The binder covered a mostly helical surface of a Rap1a immunity protein domain-containing protein. One target helix offered a strip of alanines and branched hydrophobic side chains, bordered by an arginine and an aspartate, and beside it lay a loop leading into the start of another helix. Every structure and binding outcome here was predicted by computation; none came from an assay.

The target sequence: MSIARGAPAAAEKRDWIFSGFELIEALEGRSGDEMSGEVGRIVSNARAIAYIAGVADAASGARWCGAGNVLPHELVDRVYTYLRTLASDRLKGSASSLVVEGLAEAFPCRAN

The starting design, an 80-residue minibinder: SMSSEEMLKELIDLYRELKKKGFSESEIRRKLVEKARELKEKSSEEEFLNVLVAVKKKGLDPDVIYAIMVVVVMVLDMKN

In silico complex, binder last:
């Protein structure tokens, strides 16, 4: 029997959907959704992939480049790898800014 | 009503056809979304969700898997 015992208070004024931690967990198939089992893991992963795709679309051409030459799975893999290099303090923040940082590092616009 | 496997096949076939014809990624996504919405109407929401499960088990190229997963999630999040 699992009973939640006063989970740590989250910041009440978050204005973003995923932290870096939460995005990593979702990519690994571990979201906080009610769904469980294999379906829940797959849906969690798929939602994370769609999130990254949306951020990438919004930042394309300005913050990162090469969309025509980068395969979608490569995009996700580079973002995931980047997130795994970050310290915990960085991962507490908004995932969207971290995704953009990872994309910009992996696929910079105009090398100079 | 349509099974998840039948829906998946139609999405894969359309994706491959559009890639061979040289459509842009944005055009492919738009056409896949339209197709996925039509397929969802011919099925149940639960069976449509199962398309995500089916696509992960098929051993497809990652390009195909990711394109279909994104489209299915987008349609699942749409209000009908």
């Amino acid at each position: 029997m699992s009973i939640a015992r006063g989970a740590p208070a989250a910041a009440e004024k978050r204005d973003w959907i995923f932290s870096g931690f939460e995005l990593i967990e979702a990519l690994e198939g571990r979201s906080g959704d009610e769904m469980s089992g294999e379906v829940g893991r797959i849906v969690s992963n798929a939602r994370a992939i769609a999130y990254i795709a949306g951020v990438a679309d919004a930042a394309s051409g300005a913050r990162w480049c090469g969309a025509g030459n980068v395969l979608p799975h490569e995009l996700v893999d580079r973002v995931y790898t980047y997130l795994r290099t970050l310290a915990s303090d960085r991962l507490k923040g908004s995932a969207s800014s971290l995704v953009v940082e990872g994309l910009a590092e992996a696929f910079p616009c105009r090398a100079n | 009503s349509m099974s998840s496997e039948e829906m998946l096949k139609e999405l894969i076939d359309l994706y491959r056809e559009l890639k061979k014809k040289g459509f842009s990624e944005s055009e492919i996504r738009r056409k896949l979304v339209e197709k996925a919405r039509e397929l969802k109407e011919k099925s149940s929401e639960e069976e449509f969700l199962n398309v995500l499960v089916a696509v992960k088990k098929k051993g497809l190229d990652p390009d195909v898997i990711y394109a279909i997963m994104v489209v299915v999630v987008m349609v699942l999040d749409m209000k009908n």

At the outset, the binder's fourth helix laid Y66, M69, V70 and V73 across the target's A46, I49, A50 and A53, while its third helix met the target's V39, I42 and A46. Salt bridges joined binder R29, K57 and D77 to target D57, E38 and R47, respectively. Each round started from the best design so far.

In the first round, L52H+V70A rendered the binder far less potent in predicted binding. L52, on the third helix, had rested on the target's A46, and V70 against its I49, A50 and A53; the variant could not be placed reliably on the target. A polar ring and a shortened side chain could each spoil such hydrophobic packing, so the blame could not be divided.

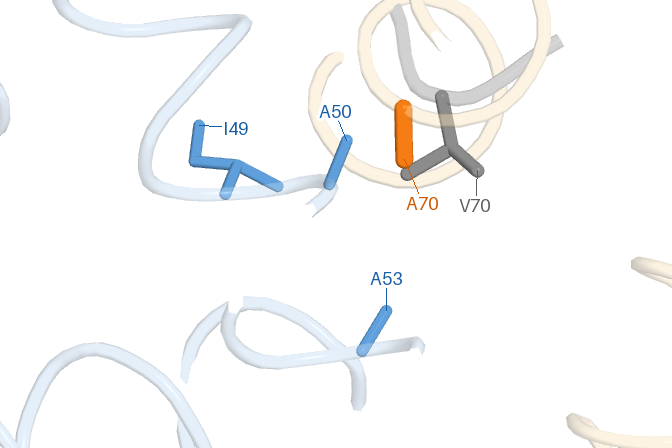
V70A beside target I49, A50 and A53, with the old side chain in gray, the new one in orange and target residues in blue. Only one of the repeated predictions is pictured each time, with dashes for its possible hydrogen bonds; some don't hold up in repeat predictions, and the text doesn't count them.

The R29K variant was predicted to be about as able to bind as the starting design. On the second helix, lysine made the same salt bridge to the target's D57 that arginine had, suggesting that either long, positive side chain would serve. R29 stayed.

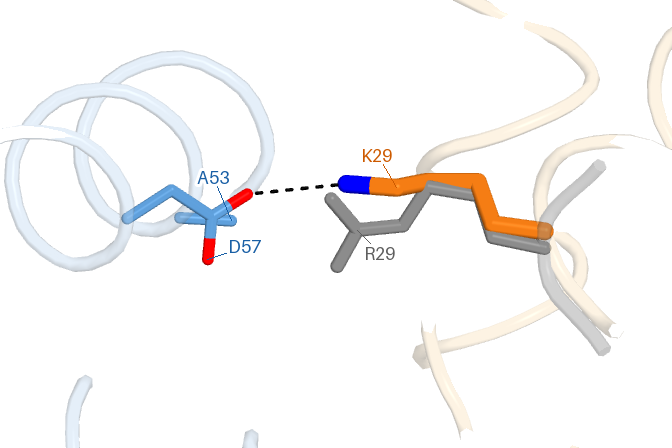
R29K with target A53 and D57.

Against the starting design, D77F was predicted to leave binding essentially unchanged. This position, late in the fourth helix, gave up its salt bridge with the target's R47 and leaned on the target's V43 instead, while binder V53 lost touch with target V39. The gain and losses may have cancelled, and the change was not kept.

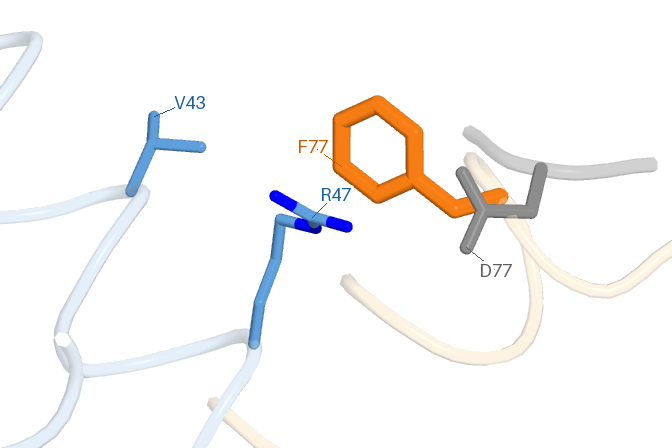
D77F with target V43 and R47.

After Y66N, the binder was expected to hold the target more loosely than the starting design did. The tyrosine had spanned the target's I49, P72, H73 and V76, bridging its two helices. The smaller, more polar asparagine reached only H73, and binder V73 also came away from target A50. The ring seemed to fill a space that a short amide could not, and Y66 was retained.

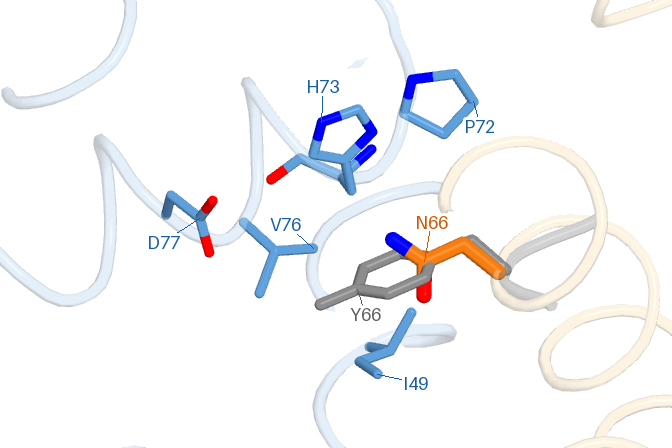
Y66N with the target's I49, P72, H73 and V76.

Next came E25Q, which helped predicted binding. The glutamate, on the second helix, had made no lasting contact. Glutamine lay against the target's L71, and its backbone formed a hydrogen bond with the backbone of target G68. Since that bond did not involve the side chain, the effect was probably indirect: losing the charge may have let this part of the helix settle against the loop. E25Q was carried forward.

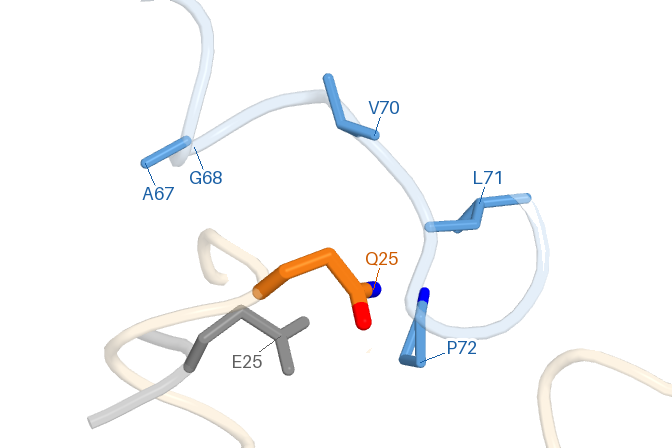
E25Q with target A67, G68, V70, L71 and P72.

L52F made the modelled binder far less potent than the best design so far. Leucine had sat against the target's A46, and with phenylalanine no dependable binding arrangement emerged. An alanine lets a partner helix approach closely, so there was probably too little room for a rigid ring. Leucine stayed.

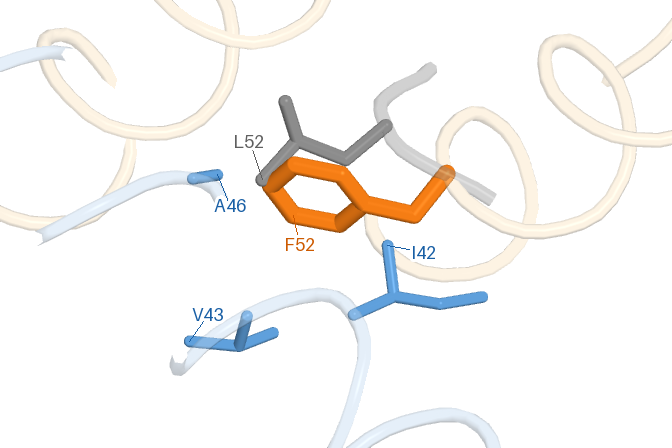
L52F with target I42, V43 and A46.

The Y66Q variant was computed to be less able to bind, and was set aside. Glutamine still touched the target's I49, P72 and H73 and added a hydrogen bond to the P72 backbone, but it missed V76. Among other shifts, binder D63 gained a hydrogen bond to target H73, and binder Q25 moved from target L71 to P72. With both amides falling short here, new polar contacts appeared to be a poor substitute for tyrosine's broad ring.

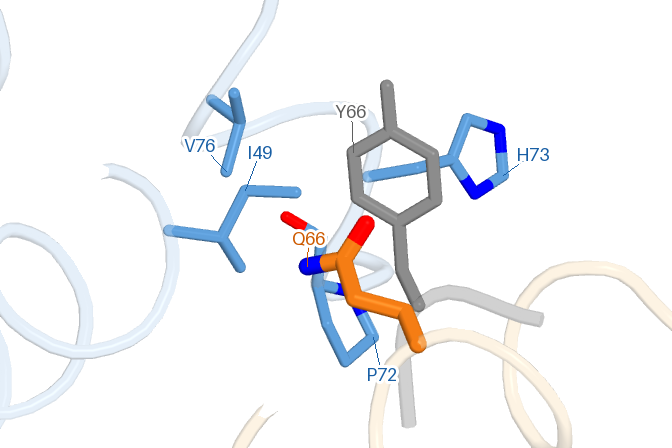
Y66Q with target I49, P72, H73 and V76.

Against the best design so far, Q25S was predicted to give a poorer binder. Serine kept neither the backbone hydrogen bond to target G68 nor the contact with target L71, and gains elsewhere, including binder L49 on target M35 and binder L52 on target V43, did not compensate. Being neutral was apparently not enough, and glutamine's reach probably mattered too. Q25 remained.

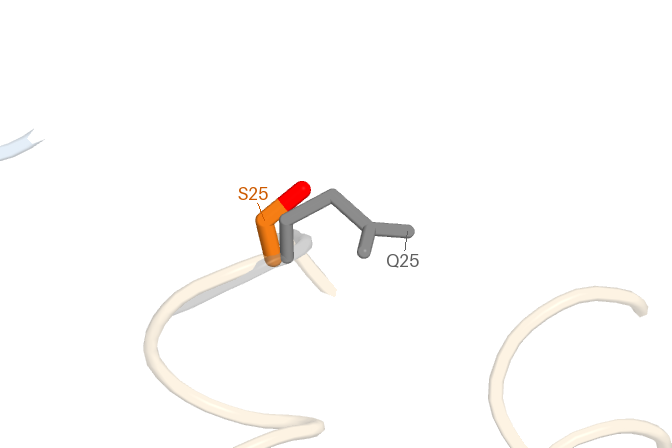
Q25S, with the old binder laid onto the new pose and no target residue near enough to be drawn.

After R29A, the binder's predicted hold was far looser than that of the best design so far. The salt bridge to target D57 vanished, and alanine found no steady partner. Binder Q25 also left target L71, and binder V70 left target A53. Taken with the tolerance for lysine, this suggested that a positive charge reaching D57 anchored this side of the interface. Arginine was kept.

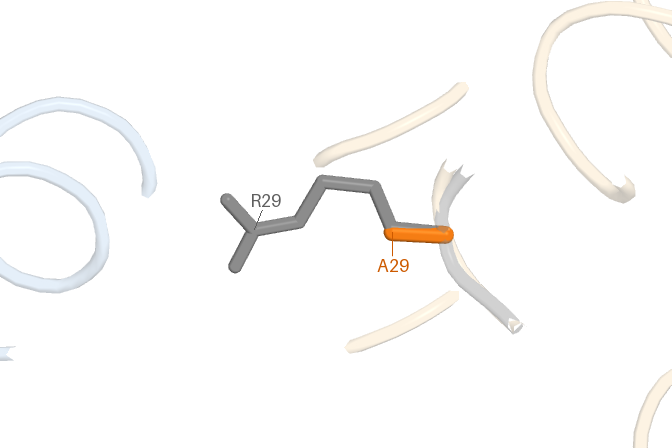
R29A, with the old binder superimposed on the new pose and no target residue within drawing distance.

The following round brought D63N+M69F, which improved predicted binding. Early in the fourth helix, D63 had touched only the target's L71; asparagine added P72 and a hydrogen bond to the H73 backbone. M69 had met only the target's A46, whereas phenylalanine spread across I42, A46 and I49. Binder L52 also picked up target V43. The hydrogen bond, the wider hydrophobic cover or both could explain the gain, and the pair joined E25Q in the best design so far.

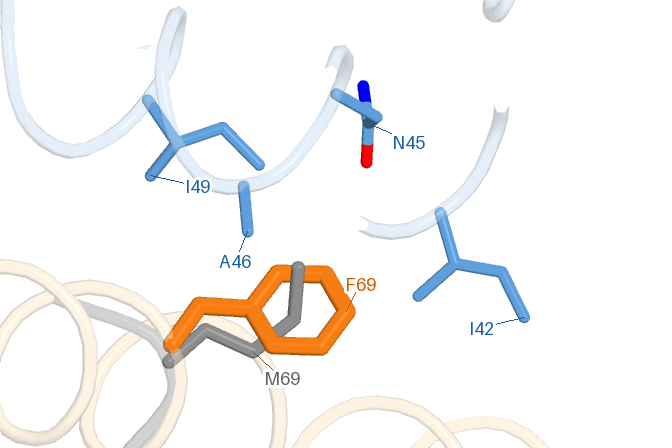
M69F with target I42, N45, A46 and I49.

S26H+V73E rendered the binder far less potent by prediction, and was dropped. S26, on the second helix, had only grazed the target's A67 and G68, while V73 had nestled against its A46, R47 and A50. The variant had no trustworthy pose from which to read contacts. Burying a carboxylate against alanines would be costly even with an arginine nearby, but histidine might also have crowded the loop.

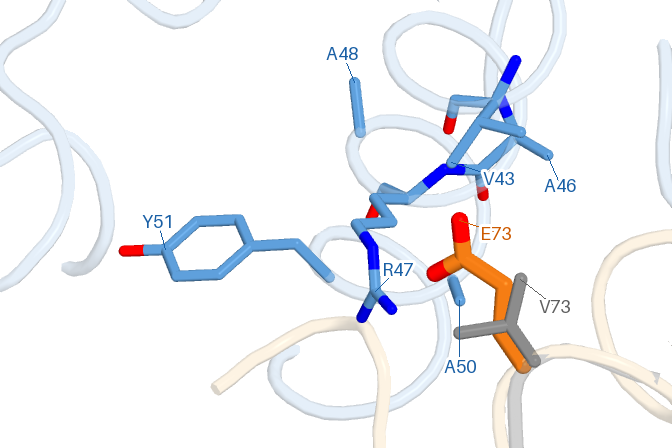
V73E, with the variant laid onto the earlier design's pose, among target residues including A46, R47 and A50.

The L49A variant was expected to be far less able to bind. L49, on the third helix, had merely brushed the target's V43, yet with alanine the binder found no convincing position. So light a contact did not explain the size of the loss. Leucine may have supported the binder's own helical packing, and it stayed.

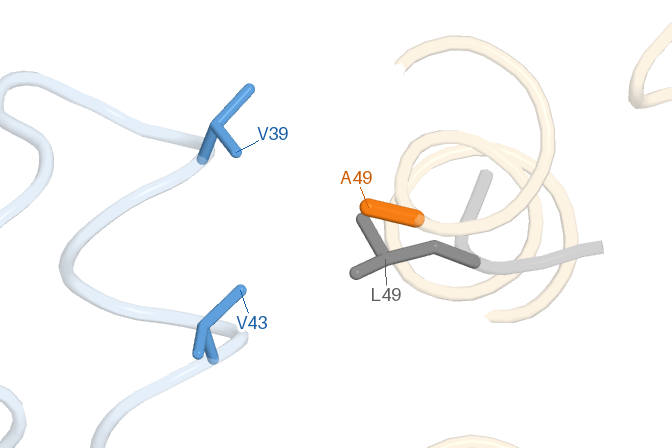
L49A with target V39 and V43.

Compared with the best design so far, L52M+V73H was predicted to make a far poorer binder. Leucine had fitted against the target's V43 and A46, but methionine only skimmed these and I42. Histidine kept valine's contacts with target R47 and A50 but lost A46. Both changes thus loosened the packing around the same alanine, a plausible cause, though neither was tested alone. Neither was kept.

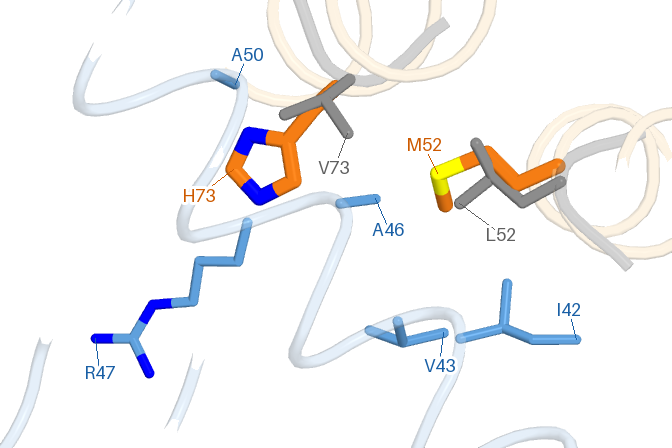
L52M+V73H with target I42, V43, A46, R47 and A50.

After F69P, the modelled binder held on far more loosely than the best design so far. Where the ring had covered the target's I42, A46 and I49, proline scarcely reached A46. Binder S24 and Q25 also lost their contacts with the target loop at G68 and L71. Proline lacks the amide hydrogen that a helix needs, so a distorted fourth helix may explain that more distant loss. The change was discarded.

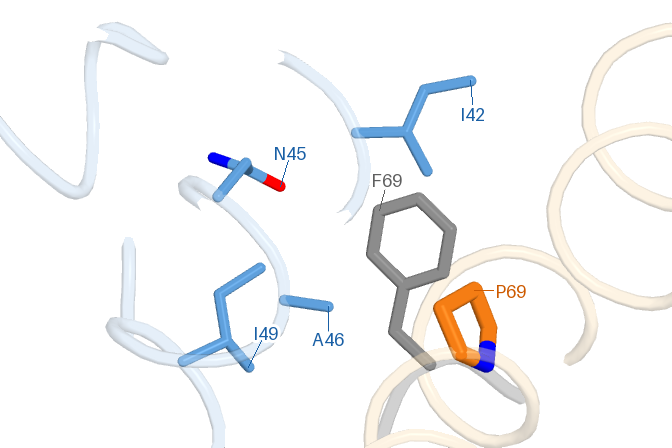
F69P with target I42, N45, A46 and I49.

Then there was F69V, which hurt predicted binding. Valine kept contact with the target's A46 and I49 but fell short of I42, and binder L52 lost target V43. Hydrophobic character alone seemed insufficient here without the size to span the patch, and F69 stayed.

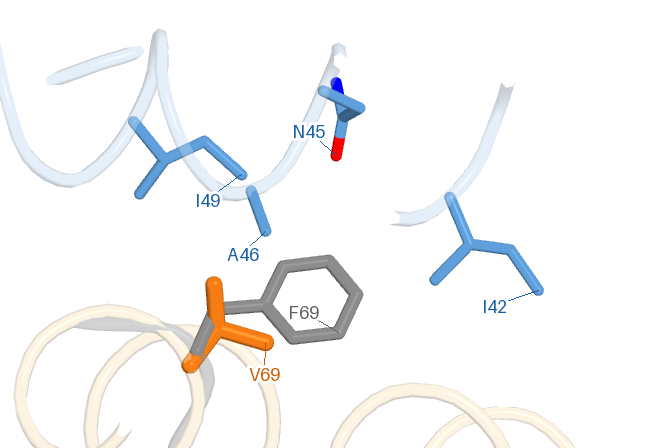
F69V with target I42, N45, A46 and I49.

V70I made the binder more potent in computed binding. Isoleucine met the same target residues as valine, I49 and A53, while binder M74 gained a contact with target A53 and binder Q25 settled against target G68. The extra carbon may have filled the space more snugly, and isoleucine also suits a helix somewhat better than valine does. V70I was carried forward.

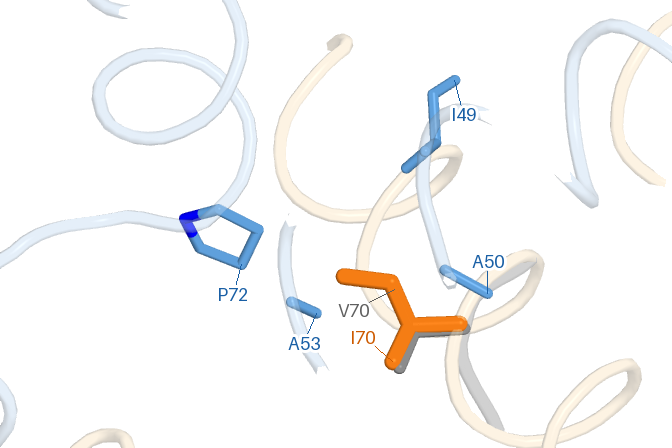
V70I with target I49, A50, A53 and P72.

The Q25W+N63Y variant was predicted to be far less able to bind, and was not adopted. Tryptophan gave up glutamine's hold on the target's G68 and L71 for a glancing touch on D57. Tyrosine kept target P72 but lost L71 and the hydrogen bond to the H73 backbone. Binder S24 and M74 also parted from target G68 and A53, respectively. This loop region seemed to suit modest amides better than bulky rings, although either change could have caused most of the loss.

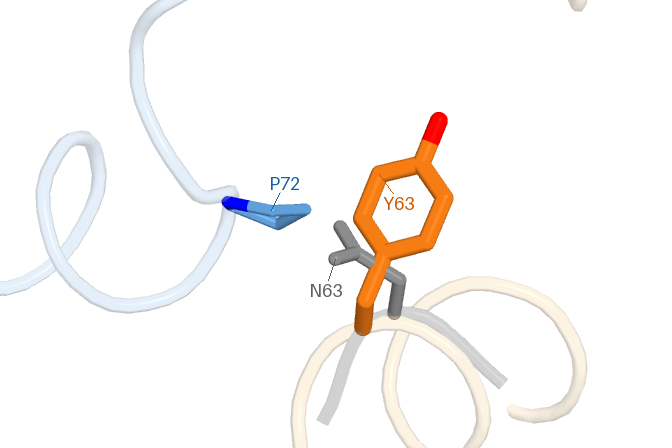
N63Y beside target P72, with the old binder laid onto the new pose.

The best design overall carried E25Q+D63N+M69F+V70I. It was predicted to bind far better than the starting design, with a confidently modelled interface.

Its sequence: SMSSEEMLKELIDLYRELKKKGFSQSEIRRKLVEKARELKEKSSEEEFLNVLVAVKKKGLDPNVIYAIFIVVVMVLDMKN

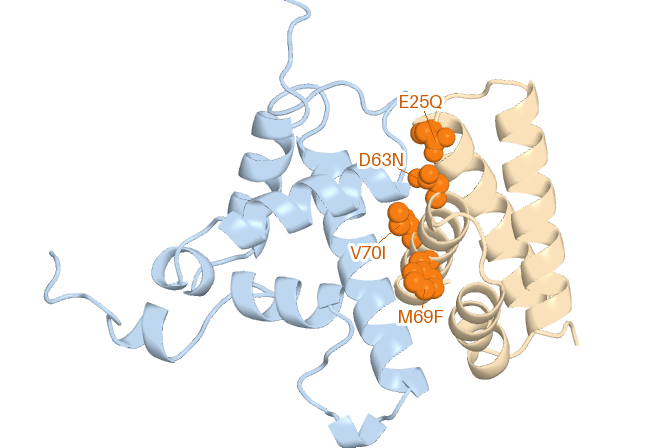
The whole final complex, with the target in pale blue, the binder in pale orange and the side chains that differ from the start as orange spheres.

For this target, the predictions favored a closely fitted hydrophobic face over its helix from V39 to A53. On the binder, that meant a broad phenylalanine at 69, isoleucine at 70, valine at 73, and leucines at 49 and 52, with tyrosine at 66 bridging from the target's I49 to its P72, H73 and V76. Around that core they favored a long, positive side chain at binder position 29 to meet target D57, and neutral amides, glutamine at 25 and asparagine at 63, along the target's stretch from G68 to H73. Binder position 77 was more forgiving, accepting either aspartate or phenylalanine.

The predictions argued against trimming the binder's side chains at 25, 29, 49, 66 or 69, against phenylalanine at 52, and against proline at 69 within the fourth helix. Polar or charged residues at 52 and 73, methionine at 52, alanine at 70, and rings at 25, 26 and 63 also looked unfavorable, with less certainty because each appeared only in a paired change.